Let's begin on the surface that the binder covers: a mostly helical patch of greasy and aromatic side chains, with a glutamate on a neighboring loop. It belongs to our target, a DUF4385 domain-containing protein from a Pseudomonadota bacterium.

Here is the target: MKKQVPRRLTHAKKLAFEKRSKLETNDRAFNYQLNYKTLNLRENPLLYRVGRSEQGVLLVEPYKSEILPHWKFKTPEDAKVSSQAILKLFEAYKKNEDFIGMDMARKFLQMGYTRSRRYANHASGQKYAPDGSLLPFKNDDVKAASAEVFRKAWWEAETDEAYVLLKAIWQNAFG

And here is the 70-residue minibinder we start from: MSDKLVELAERFLERLAEYMSKESGPDYYAYVFYDKDRGYLFAMIAPSDSPVSPEDAVRALRRLLRRRRR

Co-folded model of the target and the binder:
């Protein structure tokens, strides 16, 4: 039987031909043009794109509203409670095979790290008092400790075997 | 890759095919094959009336992978 490649292979290209299907357009990048105020991505999942870094973390519903109430980073104890709650949501999304939820939880953990790092860097200051004694632990050290808590949780999500697999499938199919 | 992860990939791709079938004209099917020797997961989703079957696609892919340069 002679096989012909149909002109309508665009759907198969989304899943099978990642390298060639990326040549033409930004429809694989995170799409800021969608109306996230009215869009439910759980009900319209094919519109989701992973994007870069934490793009869309404050936009994509219903996941943002489900995760954001647990996101806190001001102290290491806040970060510990927060990252554990978000990892618990990540596991619940995983059990429901909800990739978008898993990826949104990952993005919140990453944002916990990047925000905590920013405050730690800006708070960096004088190491010694004028009398030569060491100053006590500063607020920037507190934020650095918060950042490390989120970094560990973020790495746990990023290296989860199910997440890695589903992300590869999703990014090959859509972006 | 474990059998559990391959099964997860299969279920996930079947759900994607269902969503695509609702959004598009033709029905879609999904196929997963794990090449344990190379560590590649092969995944395909295509319209049900495609002239290229999953078996033909896997056969062609296996032929390309046997064509070694190194």

Every structure and binding outcome you will meet is computed, and none has been measured. Each mutant is built on, and compared with, the best design so far, which I call the template.

## Mutant 1: F12Y

Incorporating F12Y is predicted to reduce affinity sharply. F12, on the binder's first helix, nestles among the target's F99, L166, I169 and W170. With tyrosine there, the binder cannot be placed reliably, so we have no new contacts to inspect. The likely trouble is the added hydroxyl, a polar group that is costly to bury in a greasy pocket.

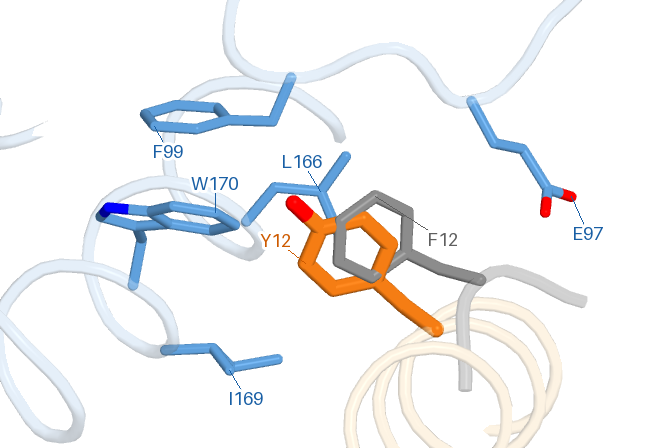
F12Y, with the old side chain in gray, the new one in orange, and target residues E97, F99, L166, I169 and W170 in blue. Here and below, any dashes link polar atoms that lie close in one sampled model; the text follows the consensus of the predictions, so the two can differ.

## Mutant 2: R11N

In the R11N mutant, predicted recognition of the target is poorer than in the template. R11, also on the first helix, forms a salt bridge with the target's E97. Asparagine, short and neutral, only grazes that glutamate, so the missing charge pair probably explains the loss.

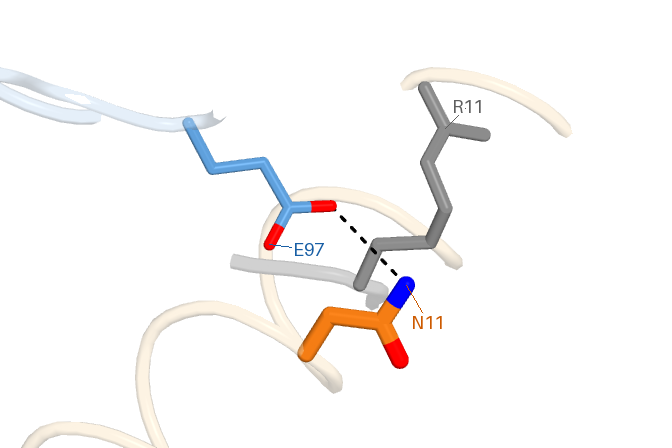
R11N beside the target's E97.

## Mutant 3: V6L

Relative to the template, V6L seems to leave modelled complex formation about the same. Neither side chain at this first-helix position holds a contact with the target. The binder's R15 gains a hydrogen bond to the backbone of the target's N96, with no evident benefit, and valine stays.

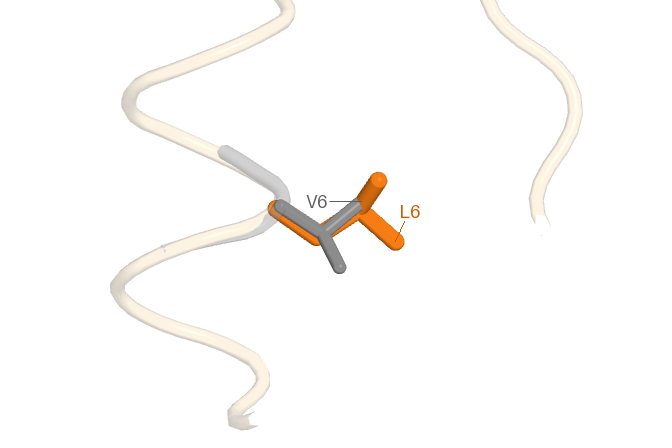
V6L, with no target residue near enough to draw.

## Mutant 4: Y19W

Following Y19W, the target is expected to be bound better than by the template. Y19, further along the first helix, rests against the target's P45 and L46. Tryptophan keeps both and also reaches the target's W170, so its larger ring plausibly buries more nonpolar surface. W19 goes into the template.

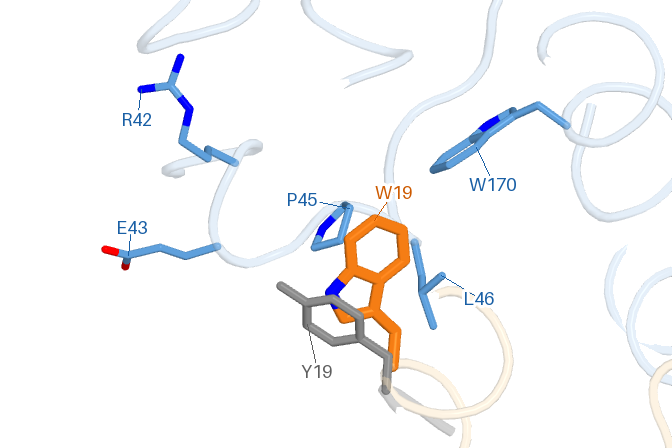
Y19W with the target's R42, E43, P45, L46 and W170.

## Mutant 5: S50D

The S50D replacement is roughly neutral for predicted binding. S50 lies in a binder loop and just brushes the target's P6, while aspartate finds no lasting partner. That faint touch apparently matters little, and the template is unchanged.

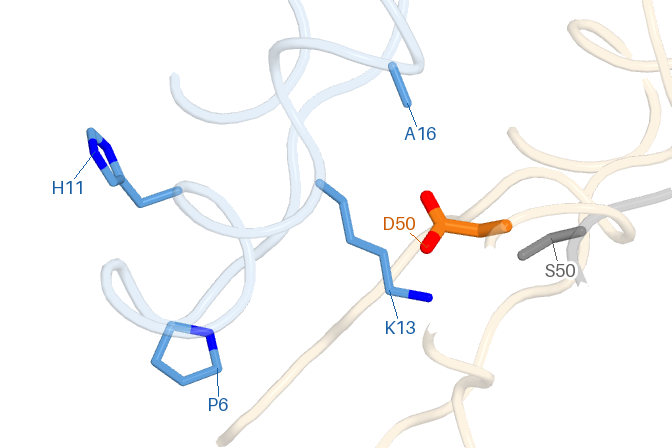
S50D with the target's P6, H11, K13 and A16.

## Mutant 6: A9V

Incorporating A9V is predicted to reduce affinity. A9, on the first helix, lies against the target's L165, and so does valine, but the binder moves. Its M1 gains contact with L165 and its R11 leans on the target's E97, while its L8 leaves E97 and its R15 loses a hydrogen bond to that residue's backbone. I infer that the branched side chain crowds a close fit.

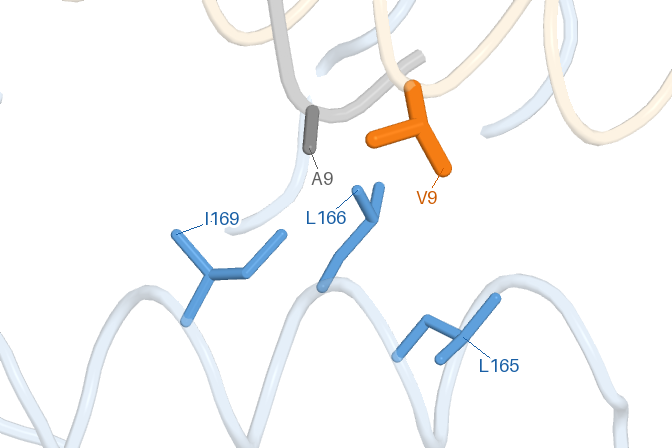
A9V with the target's L165, L166 and I169.

## Mutant 7: L16A

In the L16A mutant, computed recognition falls below the template's. From the first helix, L16 spans two target aromatics, W170 and F174. Alanine reaches only F174, presumably leaving a gap where leucine covers the tryptophan.

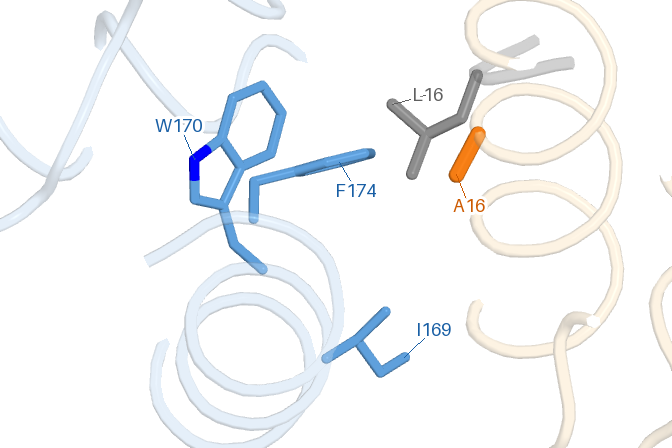
L16A with the target's I169, W170 and F174.

## Mutant 8: A9F

Relative to the template, A9F is predicted to strongly disfavor complex formation. Where alanine meets only the target's L165, phenylalanine touches I169 too, but the binder now docks differently. Together with valine, this suggests that there is little room here, and that added bulk pushes the helix out of its seat.

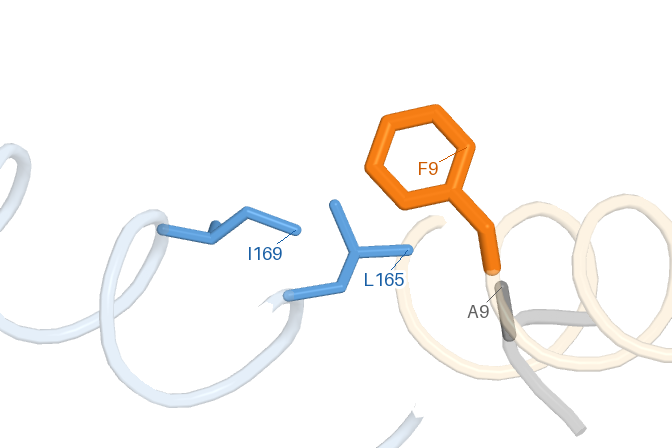
A9F with the target's L165 and I169.

## Mutant 9: L5A and P54G

Following L5A and P54G, we expect the target to be bound far worse than by the template. L5, early in the first helix, covers the target's E161, A162 and L165, and alanine retains only E161. The binder's R15 gains a hydrogen bond to the backbone of the target's N96. Position 54, in the second helix, has no stable target contact either way, though glycine could loosen that helix. Lost packing is a plausible cause, but we cannot separate the two replacements.

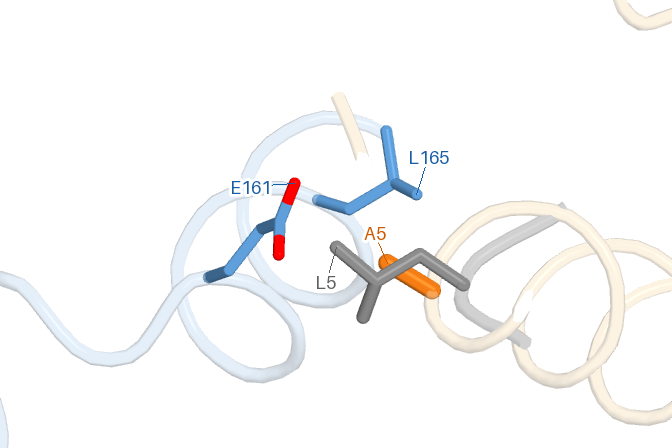
L5A with the target's E161 and L165, the old binder overlaid on the new placement.

## Mutant 10: A43V

The A43V replacement makes little difference to modelled binding. Neither residue, on the binder's second strand, engages the target consistently. The binder's R15 picks up the hydrogen bond to the target's N96, while its L5 lets go of the target's A162. These may offset each other, and alanine stays.

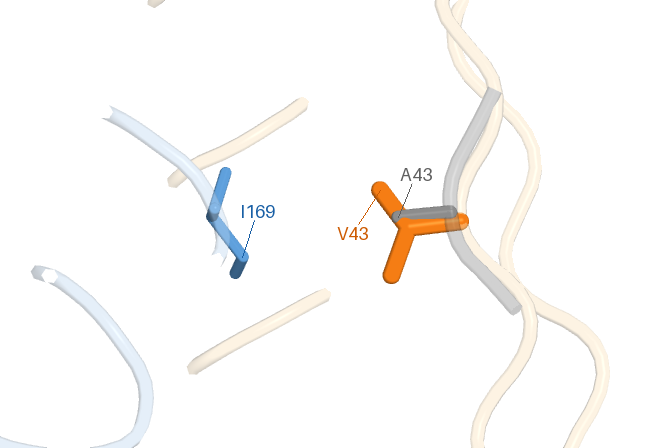
A43V near the target's I169, with the old binder superimposed on the new.

## Mutant 11: L8I

Incorporating L8I lowers the predicted affinity. L8, on the first helix, touches the target's E97, A162 and L166. Isoleucine keeps only L166, although the binder's R11 adds packing against E97. The two side chains have the same atoms, but isoleucine branches closer to the backbone, so shape seems to be what counts.

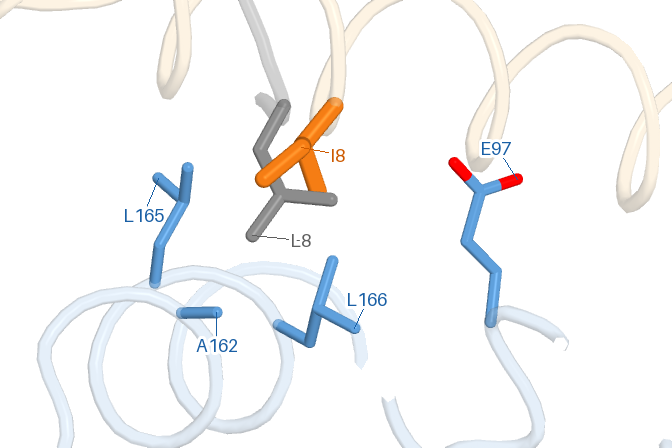
L8I with the target's E97, A162, L165 and L166.

## Mutant 12: Y28K

In the Y28K mutant, predicted recognition is far poorer than in the template. Y28, on the first strand, only skims the target's K19, and lysine holds no contact. Elsewhere, the binder's Y34 meets the target's I169 and hydrogen-bonds to N172. At the target's E97, the binder's R11 gains packing and its R15 loses the backbone hydrogen bond. These trades hardly explain so large a drop, so perhaps the tyrosine supports the binder's own fold.

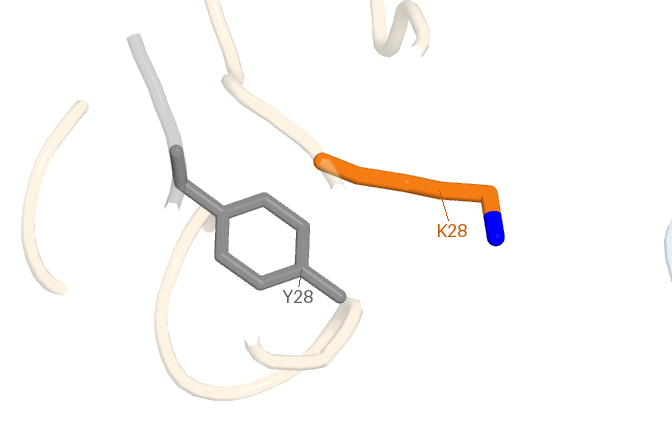
Y28K, with the old binder overlaid on the new and no target residue in range.

## Mutant 13: L16I

Relative to the template, L16I seems to favor complex formation in the prediction. Isoleucine lies against the target's W170 and F174, just as leucine does, so the partners alone don't explain the gain. Recalling alanine, we can infer that this site needs enough bulk to reach both rings, and that isoleucine may fit them more snugly. I16 joins the template.

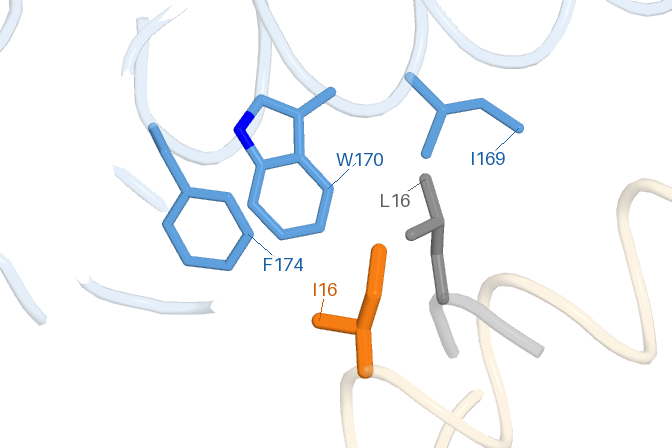
L16I with the target's I169, W170 and F174.

## Mutant 14: R38I and M44L

Following R38I and M44L, the target is predicted to be bound better than by the template. Position 38 is in a binder loop and 44 on the second strand, and neither has a persistent target contact before or after. The binder's M20 even loses contact with the target's L46 and F174. The interface offers no clear explanation, and neither replacement can be credited alone. We carry both forward.

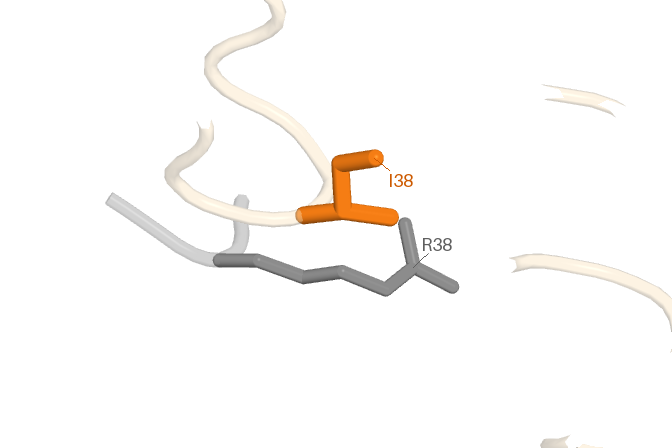
R38I, with the old binder superimposed on the new and no target residue near enough to show.

## Mutant 15: L41F

The L41F replacement badly hurts predicted binding. L41, on the second strand, lightly touches the target's L165. Phenylalanine loses that touch, and the binder takes up a different arrangement on the target. Possibly the larger ring disturbs the packing that positions the first helix.

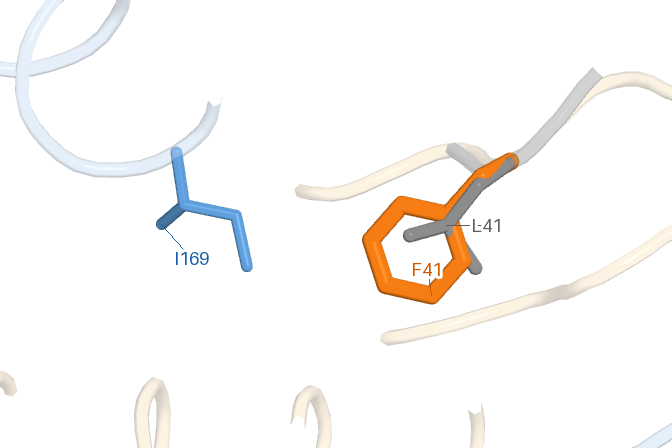
L41F near the target's I169, with the old binder overlaid on the new.

## Mutant 16: L61A

Incorporating L61A is not expected to alter affinity appreciably. This second-helix position makes no regular contact with the target as leucine or as alanine. The binder's M20 regains the target's L46 and F174, which suggests that those contacts are not decisive. The template keeps leucine.

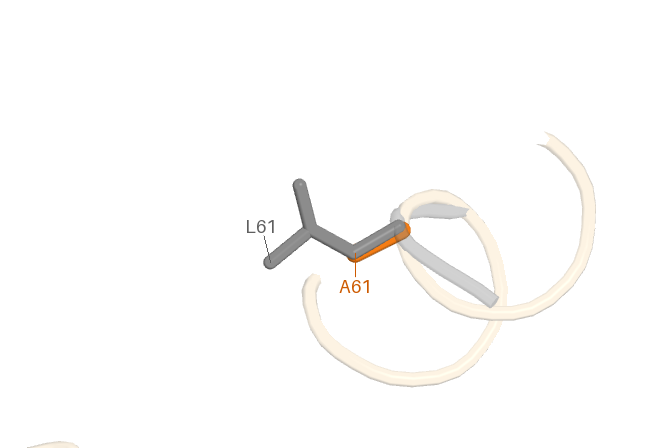
L61A, with the old binder superimposed on the new and no target residue in range.

## Mutant 17: L41F and S50D

In the mutant combining L41F and S50D, computed recognition is much poorer than in the template. The binder's strand position 41 again loses its light touch on the target's L165, and loop position 50 has no firm partner either way. Since L41F alone does similar harm, and S50D is neutral on an earlier template, phenylalanine is the likely cause.

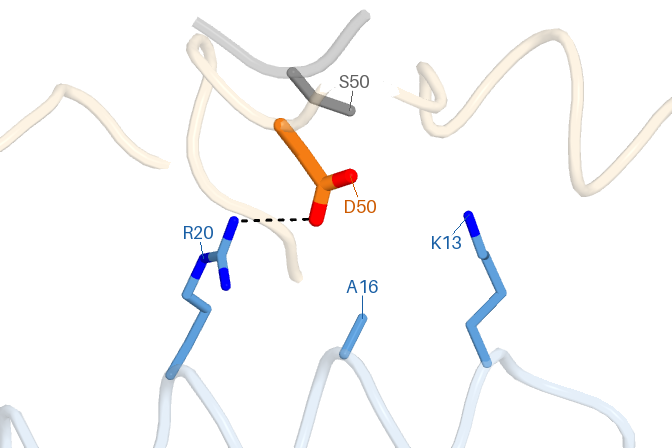
S50D with the target's K13, A16 and R20, the old binder overlaid on the new placement.

## Mutant 18: R11Q

Relative to the template, R11Q appears to disfavor modelled complex formation. The salt bridge from the binder's R11 to the target's E97 gives way to a glancing contact. Glutamine is longer than asparagine, yet both fall short, which points to a need for arginine's charge, perhaps along with its reach.

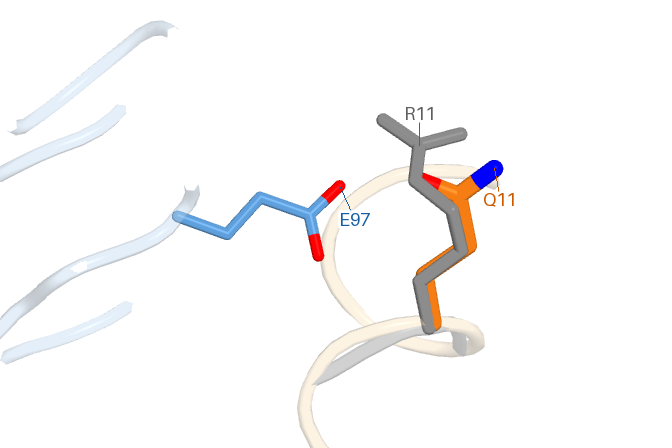
R11Q beside the target's E97.

## The final template

Our best design is mutant 14, which carries L16I, Y19W, R38I and M44L. It is predicted to bind far better than the starting design, with a confidently modelled interface.

Here is its sequence: MSDKLVELAERFLERIAEWMSKESGPDYYAYVFYDKDIGYLFALIAPSDSPVSPEDAVRALRRLLRRRRR

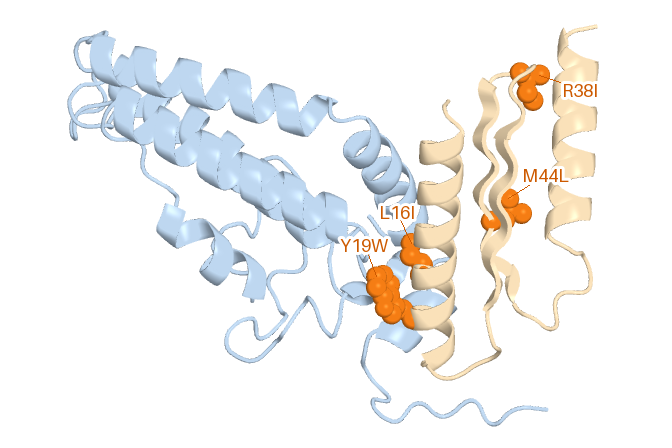
The whole final complex, with the target in pale blue, the binder in pale orange and the side chains that differ from the start as orange spheres.

So what does this target want? The predictions favor one helix with a closely fitted hydrophobic face. At its center is the binder's F12, among the target's F99, L166, I169 and W170. Toward one end, they favor isoleucine at binder position 16, against the target's W170 and F174, and tryptophan at 19, across P45, L46 and W170. Toward the other, they favor a small alanine at 9, leucine at 8 and, less certainly, leucine at 5. Alongside, the binder's R11 and R15 pair with the target's E97, though only R11 is tested here.

The predictions argue against a hydroxyl on the ring at binder position 12, a neutral amide at 11, extra bulk at 9, early branching at 8 and a very short side chain at 16. Beyond the helix, they favor keeping the binder's Y28 and L41 and taking I38 and L44 as a pair, even though these residues make little or no contact with the target.